# Tuning a nanobody against a HIT family hydrolase

The target was a diadenosine tetraphosphate (Ap4A) hydrolase of the HIT family, from unclassified Candidatus Dependentiae.

Target sequence: MVRVMDIKNCIFCKIIAKEIPSDIILENDDILVIKDLHPKAPIHYLIIPKKHIVNIKELHDADLLNAAQIMIAARELSRKLSGDGSFRLIMNNGADSGQSVFHMHCHFLSGKKMLDF

Starting nanobody, numbered sequentially along the chain: EVQLVESGGGLVQPGGSLRLSCAASGFPISFYAMSWVRQAPGKGLEWIGRIYSSGKTNYNPSLKSLVTISRDNSKNTLYLQMNSLRAEDTATYYCAKGDFFYYVDDDFGNFDYWGQGTTVTVSS

Predicted structure:
């Protein structure tokens, strides 16, 4: 069953509105970067557009700047890393691919040698 | 390479209007907060206002009724419209590019690139 959530019930929207606490790393008016609650690497952030867009499949042409901002955020985060600045980005689209929160977000993983995918 | 080039300054009569331009290159202005700042002769920097990636604007309250910030993303150009100019508006006007990340409630913030400035003189 595909879960459909409105903005009031979206956990990322609540975090953006400061209704639920989170470990905010960085932000601007369009992007929020928080720590993942269940990290899979020594550095595991979520890059979250503040606009509620369900996932990549649901992007409209009006939202293309929000998608580009995820890439810019990743670049800026990588510049703050030590070492060679290596990282992996993962975006899960749809429940069968591992998306459990239906507000578009990108995993930023770093701080260890990553296995083959 | 990031560059910001202001233009449109000059001599203007009190009560007059002027539109300044800031031509940006090396980055798309639509992805960043862009600001106008001025410096009157012998004075410190005064923040005028900011346009965010969304197109929303925020202004110095003391200047809000006199200025309008706009942009043309297809020309990668930022604008400052000034009306009802007074002698105290004589200054060098700069455009500035903000860092991608910033504290949302911090009005002045950090700027990573500045233009060379364009001088506006308001004199009768």
């Amino acid at each position: 069953m595909v879960r459909v959530m409105d903005i009031k019930n979206c956990i990322f929207c609540k975090i953006i509105a400061k209704e639920i606490p989170s470990d905010i790393i960085l932000e601007n008016d369009d992007i929020l970067v928080i720590k993942d609650l269940h990290p899979k690497a020594p550095i595991h952030y979520l890059i979250i557009p503040k606009k509620h867009i369900v996932n990549i499949k649901e992007l409209h042409d009006a939202d293309l700047l929000n998608a580009a901002q995820i890439m810019i955020a990743a670049r800026e985060l990588s510049r703050k890393l030590s070492g060679d600045g290596s990282f992996r980005l993962i975006m899960n689209n749809g429940a069968d691919s591992g998306q459990s929160v239906f507000h578009m977000h990108c995993h930023f993983l770093s701080g260890k040698k990553m296995l083959d995918f | 390479e990031v560059q910001l080039v202001e233009s449109g300054g000059g001599l203007v009569q009190p009560g007059g209007s002027l539109r300044l331009s800031c031509a940006a290159s090396g980055f798309p202005i639509s992805f960043y907060a862009m600001s106008w700042v001025r410096q009157a002769p012998g004075k410190g920097l005064e923040w005028i206002g900011r346009i965010y990636s969304s197109g929303k604007t925020n202004y110095n309250p003391s200047l809000k009724s006199l200025v309008t910030i706009s942009r043309d993303n297809s020309k990668n150009t930022l604008y400052l419209q000034m009306n009802s100019l007074r002698a105290e508006d004589t200054a060098t006007y700069y455009c500035a590019k903000g860092d991608f990340f910033y504290y949302v409630d911090d009005d002045f913030g950090n700027f990573d690139y500045w233009g060379q400035g364009t001088t506006v003189t308001v004199s009768s």

Every structure and binding outcome here came from computation, not from experiment.

## 1. F101M + Y102S + V104K

In the nanobody's CDR3 loop, Phe101 lay against target Leu26, Glu27, Val33, Ala73, Glu76 and Leu77. Tyr102 hydrogen-bonded to target Glu27 and Asp29, and Val104 touched Glu27 and Asn28.

Predicted binding fell sharply. No reliable complex emerged, perhaps because two aromatic rings left the interface together.

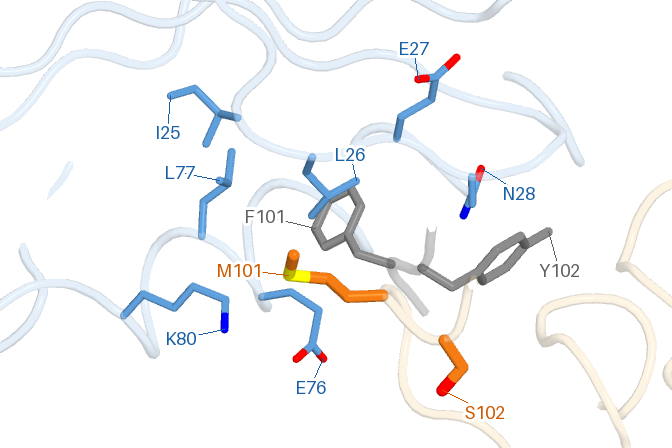
F101M and Y102S near target Leu26, Glu27 and Leu77, with old side chains gray, new ones orange and target residues blue. These views use one predicted model apiece and draw its polar contacts as dashes; only those that persist from model to model count as bonds in the text.

## 2. F100R + Y102R + V104I

Besides Tyr102 and Val104, this candidate replaced binder Phe100, which contacted target Gln69, Ile72, Ala73 and Glu76 and made a backbone hydrogen bond to Asn28.

By the model, it was far less likely to bind. It had no convincing placement, and arginine may have suited that partly hydrophobic helix face poorly.

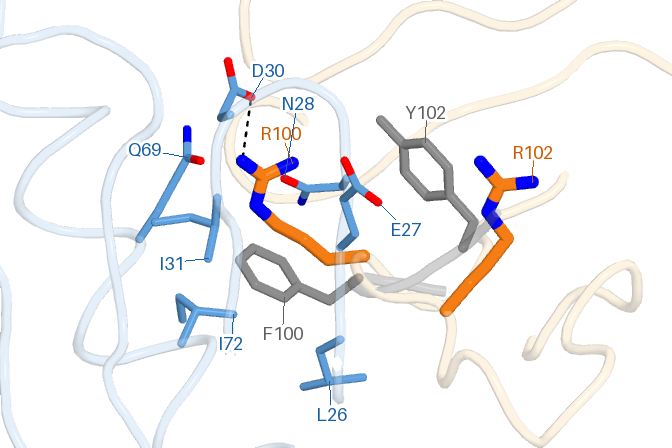
F100R and Y102R near target Glu27, Asn28 and Ile72.

## 3. F31L + V104K

Phe31 in CDR1 covered target Leu65, Ala68, Gln69 and Ile72, while Val104 met Glu27 and Asn28.

Predicted binding was reduced. Leu31 lost Gln69 and Lys104 found no lasting partner, although Phe100 gained target Ile31. Leucine may have covered too little of the helix.

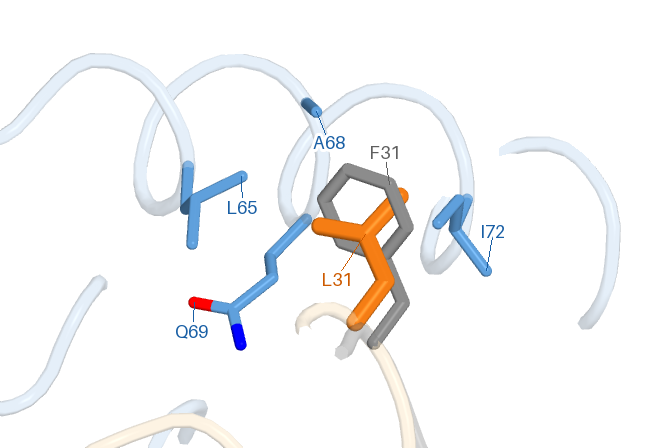
F31L beside target Leu65, Ala68, Gln69 and Ile72.

## 4. Y52R + V104S + D107H

Tyr52 in CDR2 rested on target Asp29, Val104 touched Glu27 and Asn28, and binder Asp107 had no stable contact.

Predicted binding improved, and this candidate replaced the starting design as the parent. Arg52 formed a salt bridge with Asp29, Ser104 only grazed that residue, and His107 stayed unengaged. The new charge pair was the likeliest reason, though it was never tested alone.

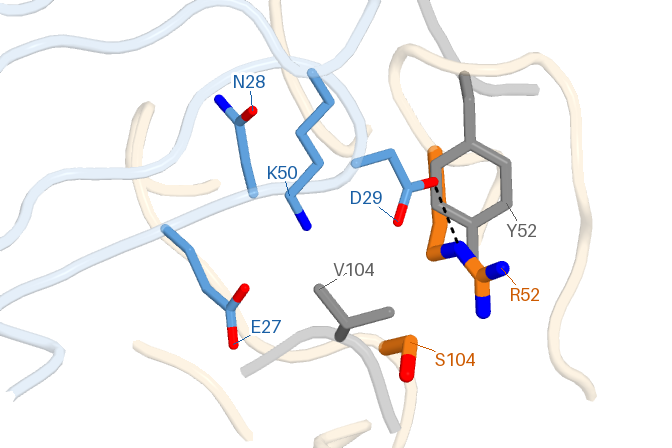
V104S and Y52R near target Glu27, Asn28 and Asp29.

## 5. P28F + S30M + S53T

The parent's Pro28 and Ser30 had no regular partners, while Ser53 hydrogen-bonded to target Asp30.

The model rated this candidate more likely to bind, so all three mutations were kept. Met30 reached target Leu65, Thr53 preserved the Asp30 bond, and Phe28 made no lasting contact. Methionine plausibly extended the hydrophobic patch beside binder Phe31.

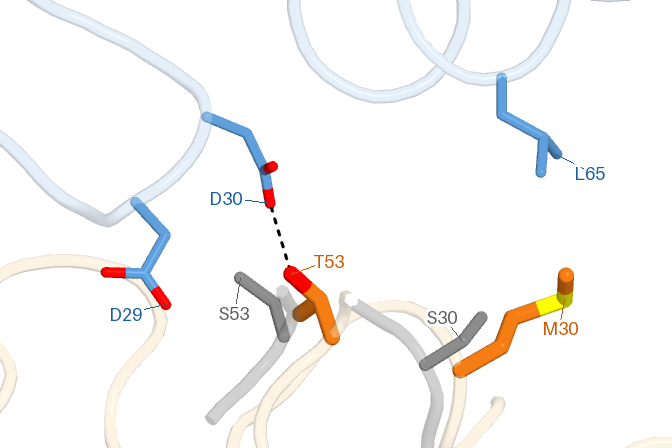
S53T and S30M near target Asp30 and Leu65.

## 6. Y32M + Y102N + Y103F

Binder Tyr32 hydrogen-bonded to target Arg75. In this parent, Tyr102 touched target Leu26 and bonded to the backbones of Ile25 and Glu27, while Tyr103 lay on Asn28 and Asp29.

A large drop in predicted binding followed. Met32 and Phe103 disengaged, Asn102 kept only the Glu27 bond, and Phe100 lost target Gln69, though Phe101 gained Leu77. Several lost contacts probably added up.

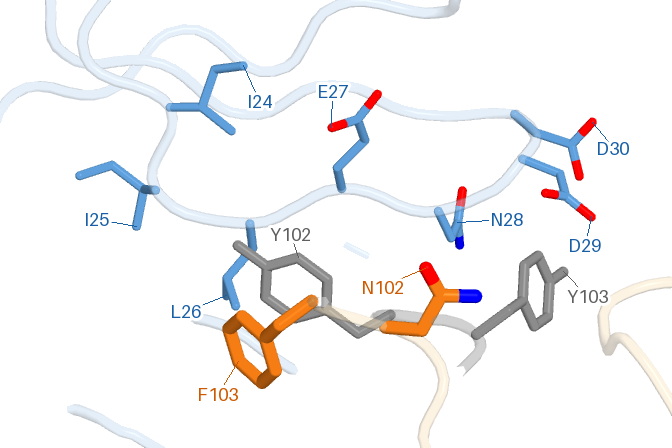
Y102N and Y103F along target Ile24 to Asp30.

## 7. F31I + F101M

Binder Phe31 spanned the target helix from Leu65 to Ile72, and Phe101 sat between helix and strands.

Predicted binding was greatly reduced. Ile31 retained only target Ile72, Met101 only Leu26 and Glu76, and Met30 slipped off Leu65. Hydrophobicity without a broad ring was apparently insufficient at one or both positions.

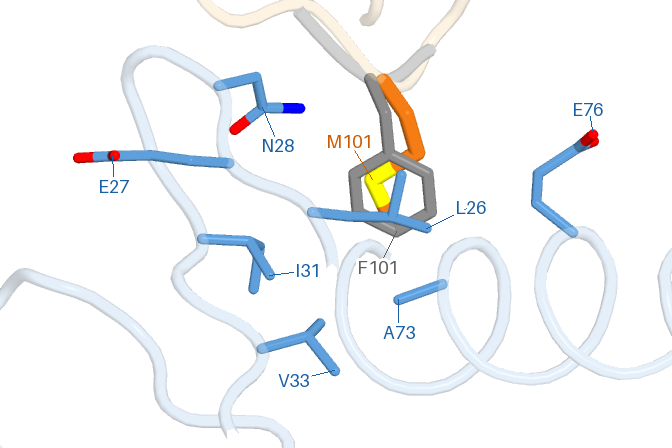
F101M among target Leu26, Val33, Ala73 and Glu76.

## 8. Y102V + F111I

Binder Tyr102 contacted target Ile25, Leu26 and Glu27, whereas Phe111 had no steady partner.

Predicted binding improved, making this the new parent. Val102 kept the backbone bond with Glu27 and touched target Asn28, while Ile111 remained unengaged. Phe101 gained target Leu77, and Tyr103 now lay against Leu26 and hydrogen-bonded to Lys80. The smaller valine may have let its neighbors settle more closely, although F111I could also have contributed.

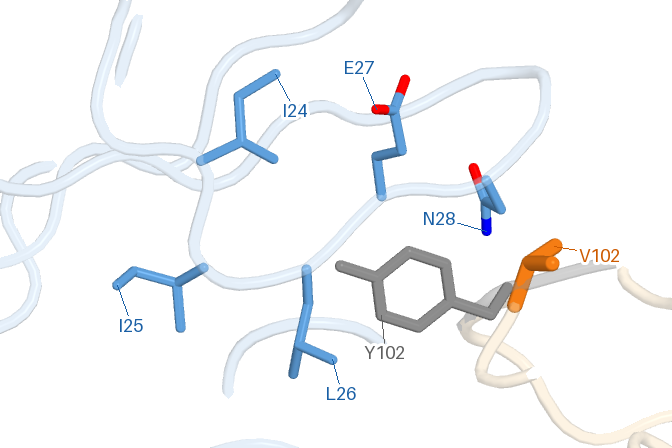
Y102V along target Ile24 to Asn28.

## 9. F100M + Y103Q

Binder Phe100 rested on the target helix, and Tyr103 held target Leu26 and Lys80.

This pair left the nanobody far less likely to bind in the model. Met100 lost target Glu76 and Gln103 only brushed Ile25 to Glu27. Phe101 also lost Glu76 and Leu77, and Val102 its backbone bond, suggesting that CDR3 had loosened despite a new bond from binder Ser54 to target Asp29.

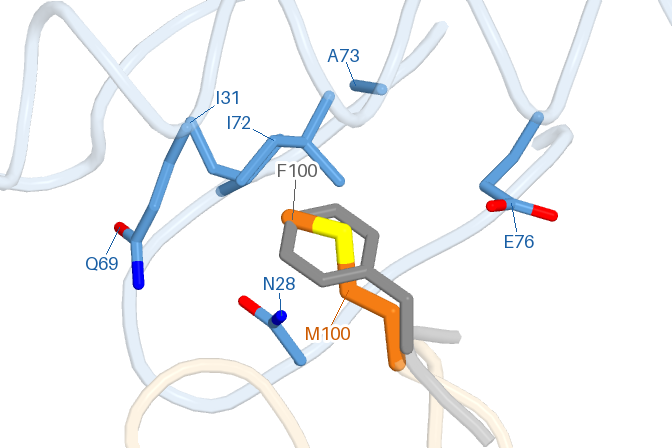
F100M near target Gln69, Ile72, Ala73 and Glu76.

## 10. M30L + R52L + Y103D

In the parent, Met30 touched target Leu65, Arg52 paired with Asp29, and Tyr103 engaged Leu26 and Lys80.

Predicted binding dropped steeply. Leu30 still reached Leu65, but Leu52 could not form a salt bridge and Asp103 had no stable partner. Aspartate was perhaps too short to exploit Lys80's opposite charge.

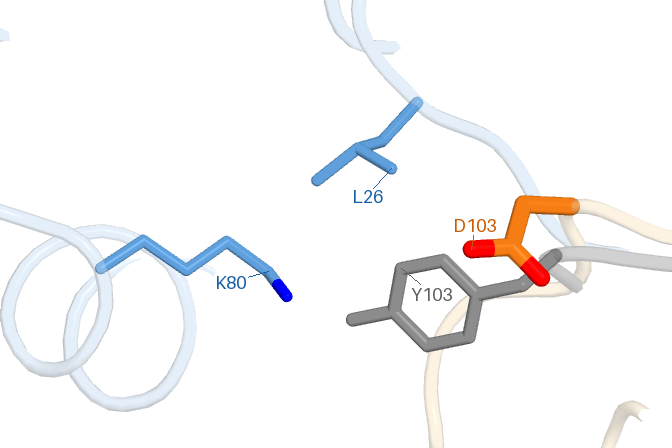
Y103D beside target Leu26 and Lys80.

## 11. M30S + R52K + F100P

These mutations replaced the binder's Met30 on target Leu65, Arg52 on Asp29, and Phe100 on the helix.

Binding was predicted to be much weaker. Lys52 kept the salt bridge, but Ser30 scarcely reached Leu65, and Pro100 retained only target Ile72 and the Asn28 bond. Phe101 shifted away from target Val33 and Leu77 toward Asn28, Ile31 and Ile72, possibly filling the vacated space.

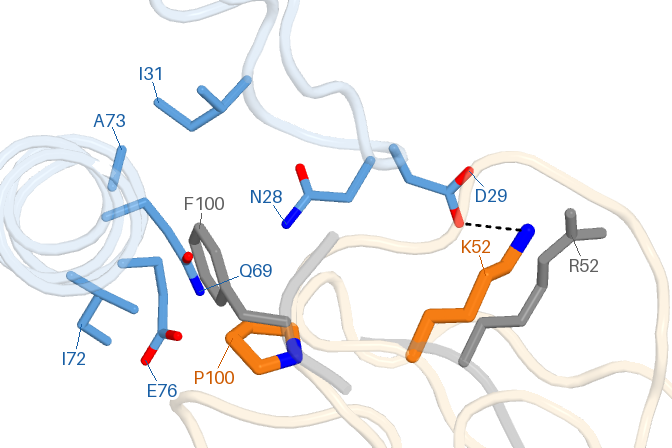
F100P and R52K near target Asn28, Asp29 and Ile72.

## 12. F101W + V102H + Y103L

Binder Phe101 filled the site between helix and strands, Val102 bonded to target Glu27, and Tyr103 held Leu26 and Lys80.

The model found this candidate less likely to bind. Trp101 kept all the old contacts and added target Ile31, but His102 moved to Asp29 without the backbone bond, and Leu103 touched only Glu27. Those neighboring losses may have mattered more than the larger ring.

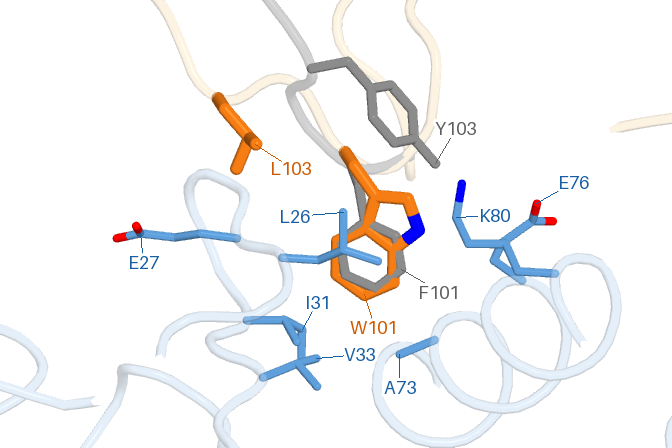
F101W and Y103L near target Leu26, Val33 and Lys80.

## 13. R52K + Y103K

Lysines replaced the binder's Arg52, paired with target Asp29, and Tyr103, which met Leu26 and Lys80.

Predicted binding declined. This time Lys52 hardly touched Asp29, Lys103 found no partner, and Phe101 lost target Leu77. Arginine's broad charged tip may have made the more dependable salt bridge.

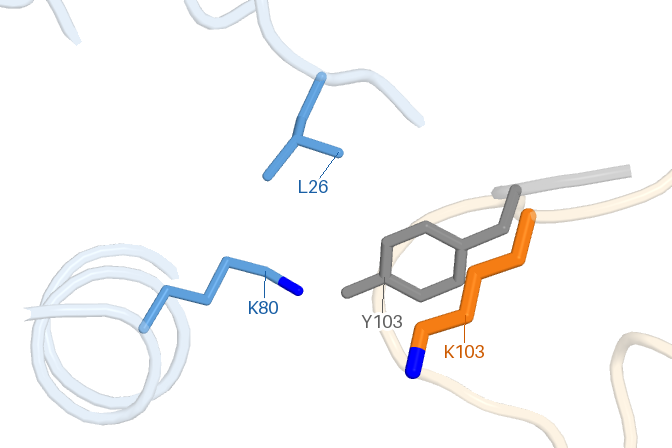
Y103K beside target Leu26 and Lys80.

## 14. R52I + F100L

Aliphatic side chains replaced binder Arg52 at target Asp29 and Phe100 on the helix.

The result was a large reduction in predicted binding. The model could not place the nanobody reliably, plausibly because a salt bridge and an aromatic anchor vanished together.

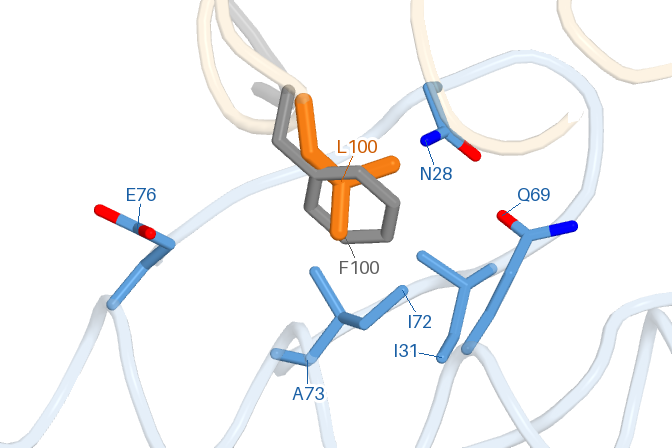
F100L near target Gln69, Ile72 and Ala73.

## 15. F100N + F101Y

The binder's adjacent phenylalanines together covered target residues including Leu26, Val33, Ile72, Ala73 and Leu77.

Modelled binding became far less likely. No dependable complex formed, consistent with added polar groups being unwelcome on this hydrophobic surface.

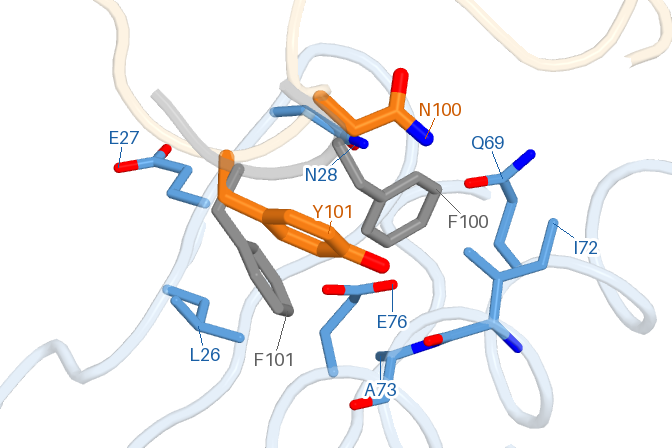
F101Y and F100N near target Leu26, Ile72 and Ala73.

## 16. R52F + F101Y + Y103N

Binder Arg52 paired with target Asp29, Phe101 reached Val33 and Leu77, and Tyr103 bonded to Lys80.

Predicted binding was much reduced. Phe52 touched Asp29 without a charge pair, Tyr101 contacted only target Leu26 and Lys80, and Asn103 disengaged. Tyrosine's hydroxyl may have been costly to bury where phenylalanine had fitted.

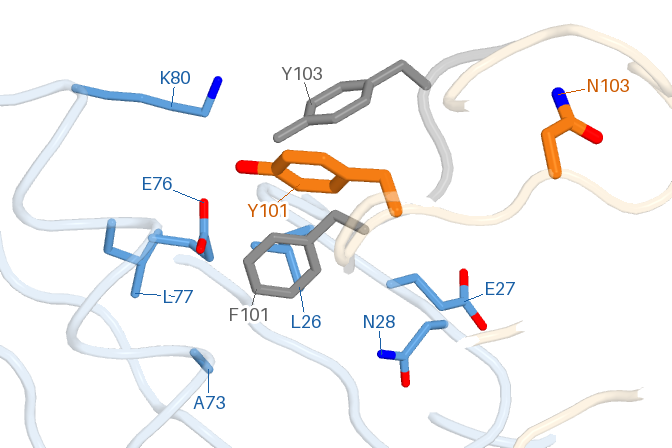
F101Y and Y103N near target Leu26, Leu77 and Lys80.

## 17. M30Y + F31L + F100M

The binder's Met30, Phe31 and Phe100 lined the target helix from Leu65 to Glu76.

Predicted binding fell substantially. Without a trustworthy complex, contacts could not explain why, though F31L and F100M had each appeared in earlier losing candidates.

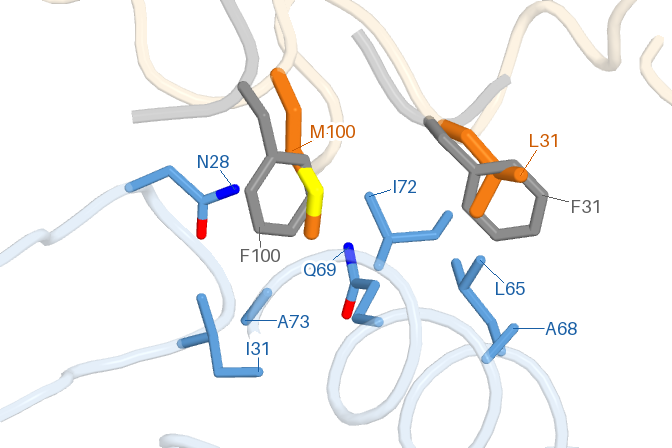
F100M and F31L near target Leu65, Gln69 and Ile72.

## The final design and what the target wants

Candidate 8 was the best overall, with predicted binding far better than the start and a confidently modelled interface. It carried P28F + S30M + Y52R + S53T + Y102V + V104S + D107H + F111I.

Final sequence: EVQLVESGGGLVQPGGSLRLSCAASGFFIMFYAMSWVRQAPGKGLEWIGRIRTSGKTNYNPSLKSLVTISRDNSKNTLYLQMNSLRAEDTATYYCAKGDFFVYSDDHFGNIDYWGQGTTVTVSS

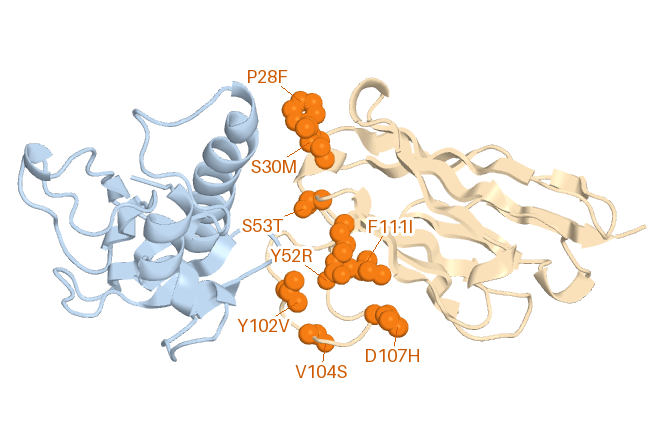
The final complex, with the target pale blue, the binder pale orange and side chains that differ from the start as orange spheres.

The predictions favored phenylalanines at binder positions 31, 100 and 101, covering the target helix from Leu65 to Leu77 and reaching Leu26 and Val33 in the strands. Hydrophobic Met30 extended that surface. Around it, they favored matched polar partners: binder Arg52 with target Asp29, Thr53 with Asp30, Tyr32 with Arg75, and Tyr103 with Lys80. At binder position 102, a compact valine preserved backbone pairing with target Glu27.

Because mutations came in groups, their individual effects remained inferences. Still, the predictions argued against smaller or more polar replacements for the three phenylalanines, removing the positive charge at position 52, and giving up Tyr103.